# Substitutions in a nanobody against a Biomphalaria C-type lectin domain-containing protein

The target is a C-type lectin domain-containing protein from Biomphalaria, or possibly one domain of it: MKMLLFLLPLTLSVVESSILDTTQLDRISFGSKTYLISKILVDNFQAAQQFCNNFGAYVAEVDTEGEFQFLQAFQRFYPELQNLYISGSDAASENTWVHQRTGAEVGFLRWTTGQPSNTWGNENCLELTLADASGMNDMKCVYPERPIRILCEKDASSNF

The starting binder is a nanobody, numbered sequentially along its chain: EVQLVESGGGLVQPGGSLRLSCAASGFTLSTSDNAWYRQAPGKGRELVAGITRNGATLYADSVKGRFTISRDNAKNTLYLQMNSLRPEDTAVYYCAAIILLSDNPGDYITYWGQGTLVTVSS

This is the structural model for those sequences.
């Protein structure tokens, strides 16, 4: 009666490997960050965050002028990516922008001309835009009329 | 007149290397953002590597660690060093220059070269 003890659970790593579908994104790197760019469009921030989380990432947190300048140049390399969800919300307190993932105050903002507008009282999310007045723009967190792509990031230490 | 002329494409075996060149005329290459794109048969054009006017580089994940973009300002020439080539790298490779038309970073024009064919095959 020797071999009764080894009903090992099937490994979760096999399941985790099968849920990563890299055909739905592109990857680029800058400094210590890896960026993931969705091929899909989403119409709300919650869907954007969930997409990034499925790849061990999160919606990009633009931290510095250098990173911002790089991302604007990157959008010029990919003209179809003129509008991207990025991290930031002032839903809890108007004009106090925090990262949705951490609750920390957004330390770097570079508004497009005339922004933030908050035209409908519900433009409480951020996008990175390359349109006429390129930069950061406040936008609806749920916007079915205008789905856009997603910029995700992960730190170099999270490559595993 | 702005011109970009690619060269250095050809047939190479898997694991081999090629260096593509893009000679620019009619403007100063280092005042633009520059890139290599490729288009495989039946596929869309995709970014391979980019270099900003400030010298920051980026690479598609599929080529990172194998390809190197560089710019020689004295020769007004953009390069792509391609090492450890694979059959899936087979494509027409295009040089591009992205020139800002104003202080607004969304106000730009892109110039394209004619393309150079790279075939990676036994």
């Amino acid at each position: 009666m020797k071999m009764l003890l080894f009903l090992l659970p099937l490994t979760l790593s096999v399941v985790e490997s099968s849920i990563l579908d890299t055909t739905q994104l592109d990857r680029i790197s800058f400094g210590s960050k890896t960026y993931l760019i969705s091929k899909i469009l989403v119409d709300n921030f919650q869907a954007a965050q969930q997409f990034c989380n499925n790849f061990g990432a999160y919606v990009a947190e633009v931290d510095t002028e250098g990173e911002f300048q790089f991302l604007q140049a990157f959008q010029r390399f990919y003209p179809e990516l003129q509008n991207l969800y990025i991290s930031g919300s002032d839903a809890a307190s108007e004009n106090t922008w925090v990262h949705q993932r951490t609750g920390a105050e957004v330390g770097f903002l570079r508004w497009t001309t005339g922004q933030p507008s908050n035209t409908w009282g519900n433009e409480n999310c951020l996008e990175l835009t390359l349109a006429d007045a390129s930069g950061m723009n406040d936008m609806k967190c749920v916007y079915p009329e205008r789905p856009i792509r997603i910029l995700c990031e992960k730190d170099a230490s999270s490559n595993f | 007149e702005v011109q970009l002329v690619e060269s250095g494409g050809g047939l190479v075996q898997p694991g081999g290397s090629l260096r593509l060149s893009c000679a620019a005329s009619g403007f100063t290459l280092s005042t633009s953002d520059n890139a290599w794109y490729r288009q495989a048969p039946g596929k869309g054009r995709e970014l391979v590597a980019g270099i900003t006017r400030n010298g920051a580089t980026l690479y598609a994940d599929s080529v990172k660690g194998r390809f190197t973009i560089s710019r020689d300002n004295a020769k007004n020439t953009l390069y792509l060093q391609m090492n450890s080539l694979r059959p899936e790298d087979t494509a027409v490779y295009y040089c591009a220059a992205i020139i800002l038309l104003s202080d607004n970073p969304g106000d730009y024009i892109t110039y394209w070269g004619q393309g150079t064919l790279v075939t990676v095959s036994s």

Every structure and every effect on binding described here comes from computation, not from experiment.

## Glutamate in place of Asp33

What does lengthening the binder's Asp33, in CDR1, to glutamate do?

It gives a better predicted binder, which becomes the reference, the design on which further substitutions are made and judged. Glu33 keeps the salt bridge to target Arg76 and the contact with Phe77, and also reaches Ala73. The extra methylene probably fits this target helix better. Elsewhere, binder Gly106 gains a backbone hydrogen bond to target Ser134.

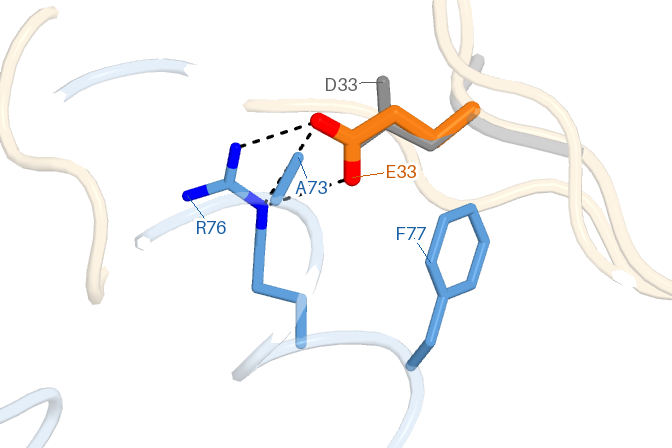
Glutamate (orange) in place of Asp33 (gray), with target Ala73, Arg76 and Phe77 in blue. The close-ups each come from a single predicted structure, whose polar contacts are dashed; only those that persist from model to model count as bonds in the text.

## Phenylalanine in place of Glu33, leucine in place of Asn34

How does CDR1 take these two hydrophobic substitutions?

Predicted affinity is far lower, and the reference stands. The variant cannot be placed reliably on the target, so its contacts are unknown. Phenylalanine cannot reproduce the salt bridge to target Arg76, a plausible cost, while Asn34 only grazes target Phe77. The two effects cannot be separated.

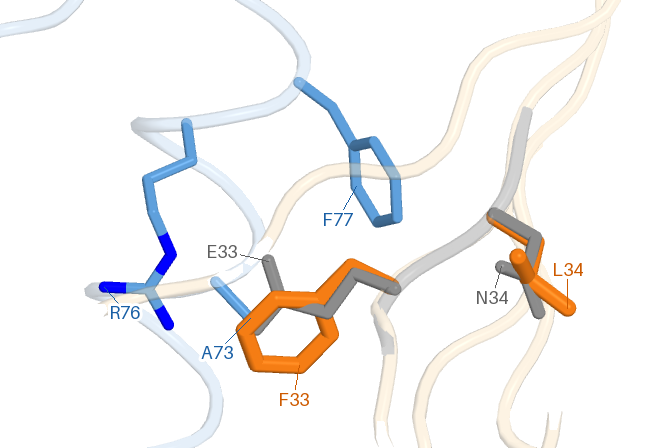
Phenylalanine and leucine in place of Glu33 and Asn34, laid onto the reference pose by target Ala73, Arg76 and Phe77.

## Alanine in place of Gly106

Does adding a methyl group at this CDR3 position matter?

Yes: predicted affinity is higher, and Ala106 joins the reference. Where glycine offers a backbone hydrogen bond to target Ser134, alanine rests against Leu130 and Ala133 in the same target loop. Binder Leu58 also picks up target Ile28. Added nonpolar contact may explain the gain.

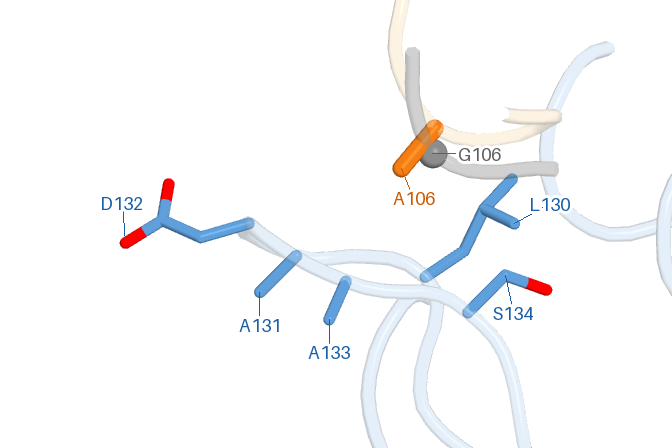
Alanine in place of Gly106, beside target residues Leu130 through Ser134.

## Tryptophan in place of Tyr108

What happens with a larger aromatic ring here in CDR3?

The variant is a far poorer predicted binder and is dropped. Tyr108 lies against target Arg76, whereas tryptophan leaves no dependable model of the complex. The bulkier indole may not fit, but there are no contacts to confirm this.

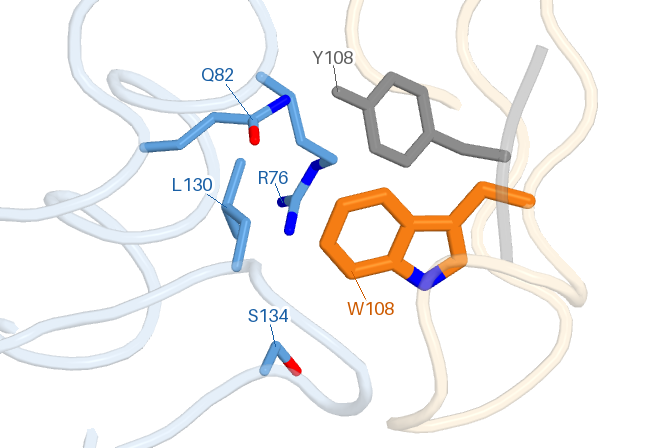
Tryptophan in place of Tyr108, with target Arg76, Gln82, Leu130 and Ser134.

## Threonine in place of Tyr59, aspartate in place of Tyr108

How do small polar residues compare with these CDR2 and CDR3 tyrosines?

Predicted affinity falls sharply, so both tyrosines stay. Asp108 forms a salt bridge with target Arg76, but the ring's contact with that arginine goes, as does binder Glu33's salt bridge to it. Thr59 loses the backbone hydrogen bond to target Ser29 and has no lasting contact. Either substitution could be responsible.

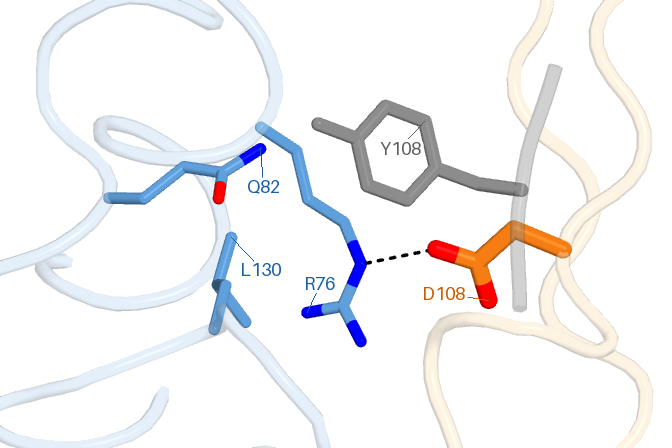
Aspartate in place of Tyr108, with target Arg76, Gln82 and Leu130.

## Leucine in place of Ile98

Are these isomers interchangeable in CDR3?

No: leucine makes a much poorer predicted binder, and Ile98 stays. Both side chains touch target Arg76 and Phe77, so the local contacts do not explain the drop. Binder Leu58 and Pro105 lose target Ile28 and Gln72 respectively, suggesting that different branching alters how the nanobody sits.

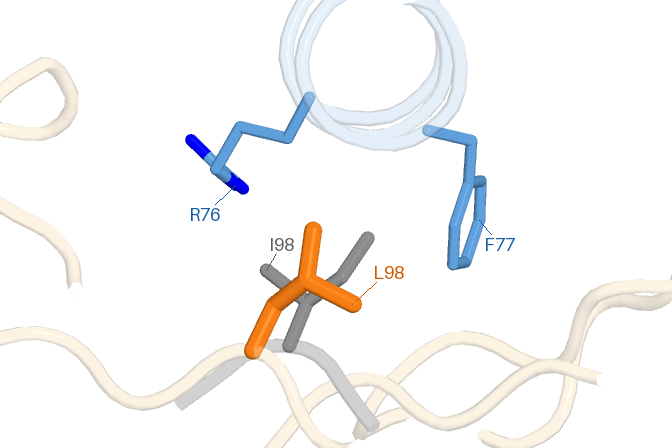
Leucine in place of Ile98, next to target Arg76 and Phe77.

## Tyrosine in place of Leu100, valine in place of Tyr108

What if CDR3 gains a ring at one position and gives one up at another?

Predicted affinity is much lower, and neither substitution is kept. Both original residues lean on target Arg76. Tyr100 keeps that contact, hydrogen-bonds to the arginine's backbone and reaches target Leu130, while Val108 meets target Pro79 instead. The pose shifts, and binder Ile98 loses target Arg76. This rearrangement may outweigh the new contacts.

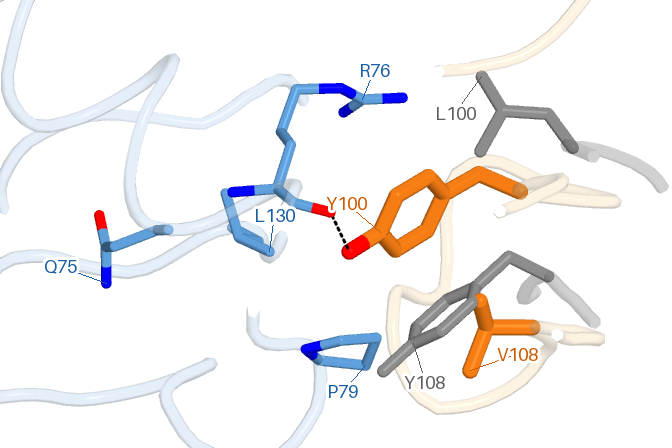
Tyrosine and valine in place of Leu100 and Tyr108, with the old binder laid onto the new pose by target Gln75, Arg76, Pro79 and Leu130.

## Leucine in place of Ala56, phenylalanine in place of Leu58

What comes of enlarging two nonpolar side chains in CDR2?

The result is a better predicted binder and the new reference. Leu56 touches target Phe30, as alanine does. Phe58 keeps leucine's contacts with target Ile28, Phe70 and Phe77 and adds Phe30 and Phe74, although binder Ala106 loses target Ala133. Fuller coverage of this aromatic patch between strand and helix probably helps, but the step isolates neither substitution.

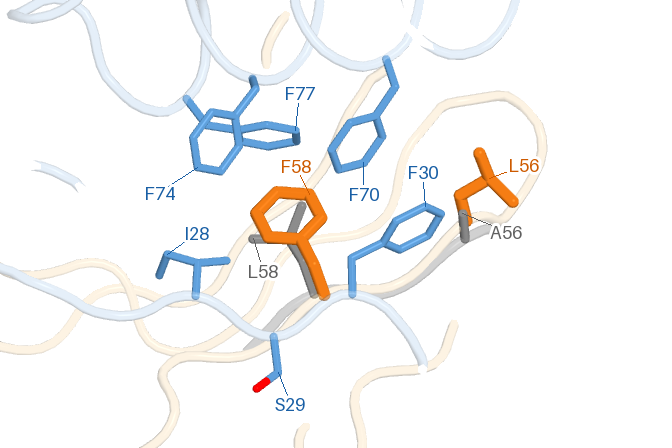
Leucine and phenylalanine in place of Ala56 and Leu58, with target Ile28, Phe30, Phe70, Phe74 and Phe77.

## Tyrosine in place of Leu100

How does this CDR3 substitution fare on its own?

Predicted affinity is lower, so Leu100 remains. Tyrosine keeps leucine's contact with target Arg76 and adds a hydrogen bond to it, but binder Glu33 loses its salt bridge to that arginine. The new bond seems to displace a more valuable one.

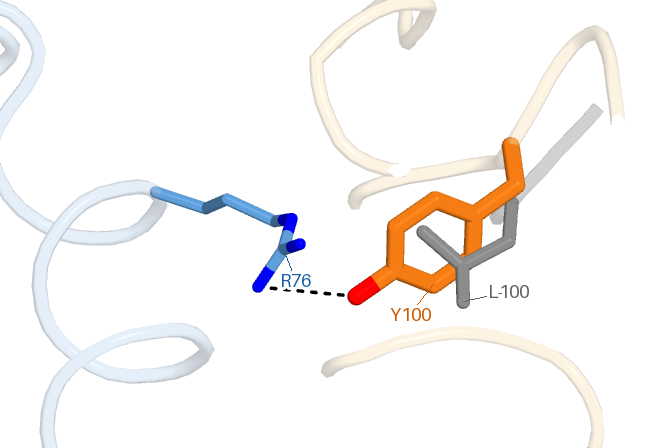
Tyrosine in place of Leu100, beside target Arg76.

## Valine in place of Phe58

What does shrinking this CDR2 side chain do?

Predicted affinity is about the same, and the reference keeps Phe58. Valine gives up target Phe74 but still meets Ile28, Phe30, Phe70 and Phe77, while binder Ala106 regains target Ala133. Nonpolar character appears to matter more here than a ring.

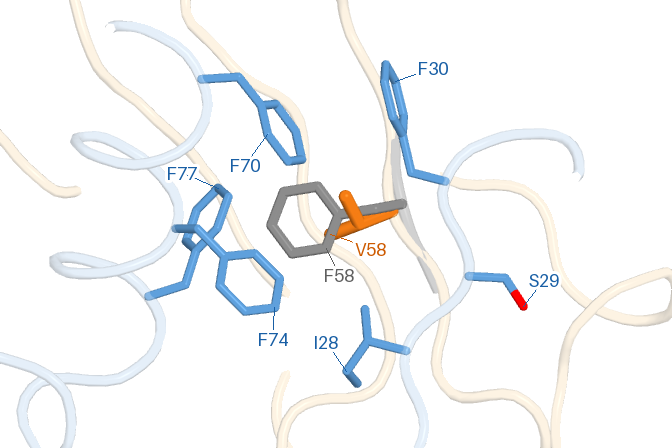
Valine in place of Phe58, with target Ile28, Phe30, Phe70, Phe74 and Phe77.

## Methionine in place of Ile51

Does a more flexible side chain at this CDR2 position make a difference?

Hardly: predicted affinity is essentially unchanged, and Ile51 stays. Either residue only brushes target Phe77, which probably leaves little to gain or lose at the interface.

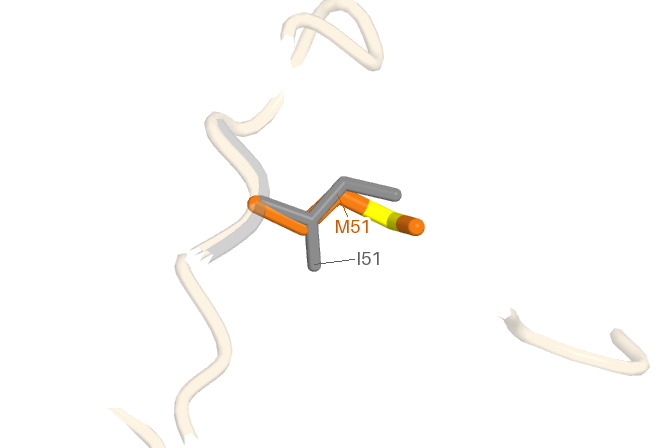
Methionine in place of Ile51, with no target residue near enough to draw.

## Isoleucine in place of Leu56, histidine in place of Ile98

What follows from pairing an isomer in CDR2 with a polar ring in CDR3?

The pair makes a far poorer predicted binder and is discarded. Ile56 keeps target Phe30 and adds Phe70. His98 still touches target Arg76 and Phe77 and adds a hydrogen bond to the arginine's backbone. These contacts do not explain the loss, though the leucine result at 98 casts suspicion on that position.

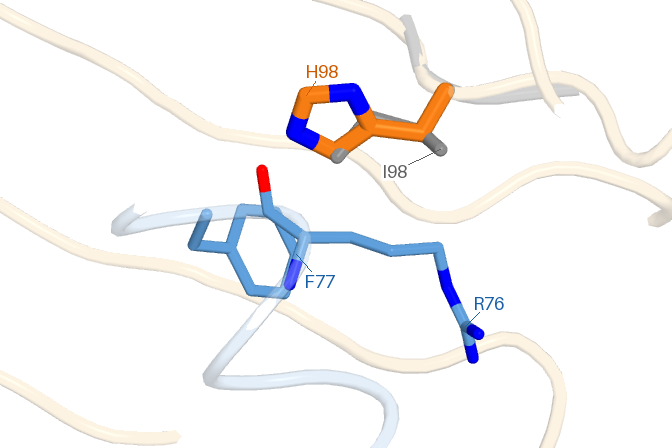
Histidine in place of Ile98, with target Arg76 and Phe77.

## Histidine in place of Tyr59, glutamine in place of Ile98

How does the binder respond to these polar substitutions in CDR2 and CDR3?

Its predicted affinity is far lower, leaving the reference unchanged. Gln98 retains target Arg76 and Phe77 and hydrogen-bonds to the Arg76 backbone. His59 loses the backbone pairing with target Ser29, and binder Phe58 loses target Phe30. A loosened hold on the strand, a polar group beside target Phe77, or both may be the cause.

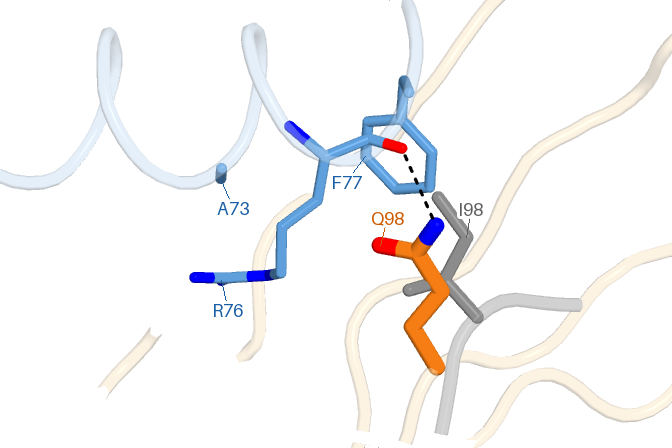
Glutamine in place of Ile98, with target Ala73, Arg76 and Phe77.

## Glutamate in place of Leu56

What is the effect of a negative charge at this CDR2 position?

It yields a poorer predicted binder, so Leu56 is retained. Both side chains lie against target Phe30, but a carboxylate is probably a less suitable neighbour for that nonpolar ring. Binder Pro105 also loses touch with target Gln72.

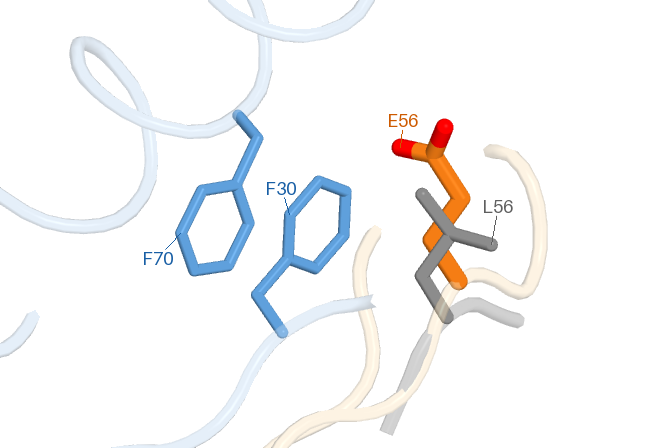
Glutamate in place of Leu56, near target Phe30 and Phe70.

## Phenylalanine in place of Tyr59

Does this CDR2 tyrosine need its hydroxyl?

Apparently not: predicted affinity barely moves, and the reference keeps Tyr59. The hydrogen bond to target Ser29 runs from backbone to backbone and survives. Since the threonine and histidine variants lose it, a six-membered ring may help position the chain, although both carry a second substitution.

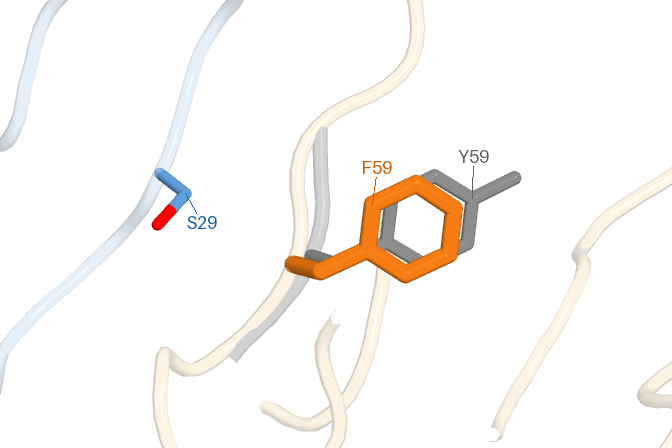
Phenylalanine in place of Tyr59, beside target Ser29.

## Tyrosine in place of Phe58

What about adding a hydroxyl to the neighbouring CDR2 ring?

Predicted affinity is much lower, and Phe58 stays. Tyrosine holds on to target Ile28 and Phe74 but loses Phe30, Phe70 and Phe77. Hydrogen bonds from binder Tyr59 and Asp61 to target Ser29 also disappear. Given that valine is tolerated, the likely problem is extra length and polarity in a hydrophobic pocket.

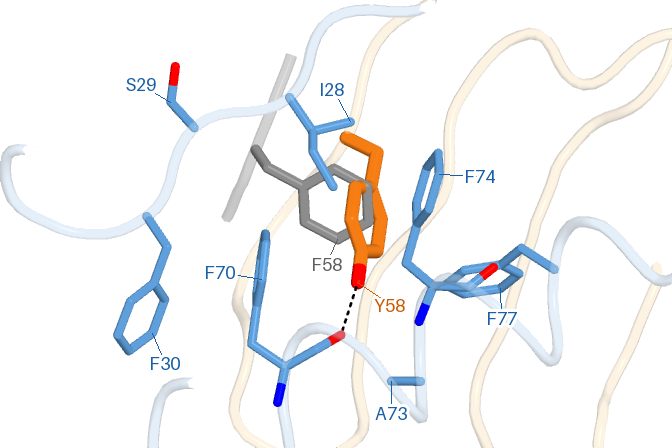
Tyrosine in place of Phe58, with target Ile28, Ser29, Phe30, Phe70, Phe74 and Phe77.

## Tyrosine in place of Phe58, leucine in place of Ile98

How do these CDR2 and CDR3 substitutions behave together?

As each does alone, they give a far poorer predicted binder, which is set aside. Tyr58 meets target Ile28, Phe70 and Phe74 but misses Phe30 and Phe77, while Leu98 keeps target Arg76 and Phe77. New contacts from binder Tyr37 and Leu47 to the target helix apparently do not compensate.

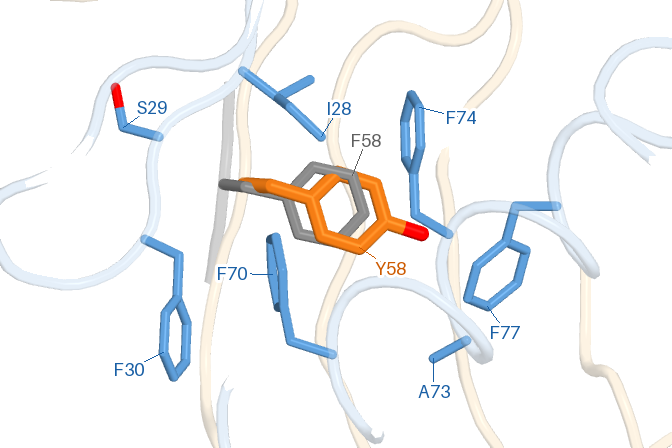
Tyrosine in place of Phe58, among target Ile28, Phe30, Phe70, Phe74 and Phe77.

## Methionine in place of Asn34

What does trading this CDR1 amide for a nonpolar chain do?

Predicted affinity stays roughly level, and Asn34 is kept. Both residues merely skim target Phe77. This tolerance hints that position 33 drives the loss in the earlier CDR1 pair, though that step uses leucine at 34.

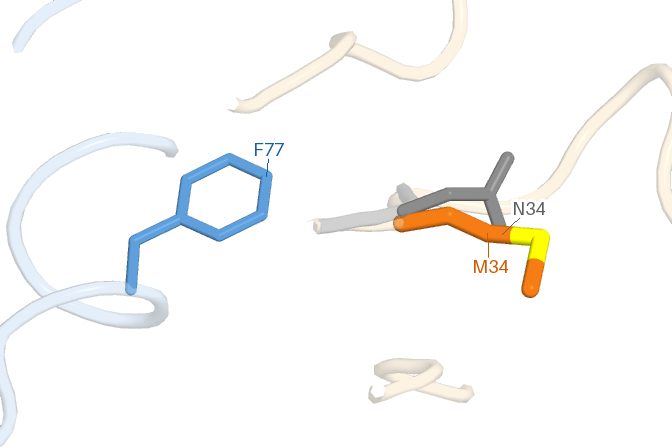
Methionine in place of Asn34, near target Phe77.

## The final design and what the predictions favor

The best design carries Glu33, Leu56, Phe58 and Ala106. It is a far better predicted binder than the starting nanobody, and its interface is modelled with confidence.

Its sequence is: EVQLVESGGGLVQPGGSLRLSCAASGFTLSTSENAWYRQAPGKGRELVAGITRNGLTFYADSVKGRFTISRDNAKNTLYLQMNSLRPEDTAVYYCAAIILLSDNPADYITYWGQGTLVTVSS

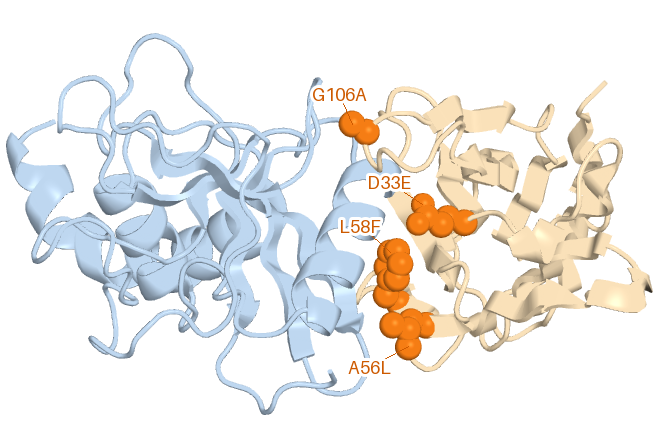
The final complex, with the target pale blue, the binder pale orange and the side chains that differ from the start as orange spheres.

The predictions favor a binder that surrounds Arg76 and Phe77 on the target helix. In the binder, that means glutamate at 33 for the salt bridge, isoleucine at 98, leucine at 100 and tyrosine at 108. Alanine at 106, against target Leu130, is preferred to glycine.

For the target's hydrophobic patch around Ile28, Phe30 and Phe70, they favor nonpolar CDR2 residues: leucine at 56 and phenylalanine or valine at 58. Tyrosine or phenylalanine at 59 preserves the backbone pairing with target Ser29, while the binder's framework residues Tyr37, Leu47, Asp61 and Lys64 supply further contacts. Binder positions 34 and 51 accept methionine without predicted benefit.

The predictions argue against a hydroxyl on the binder's ring at 58, a negative charge at 56, and replacing Ile98 or Tyr108, even with similar residues. They also disfavor new polar bonds to target Arg76 that come at the expense of the binder's Glu33 salt bridge.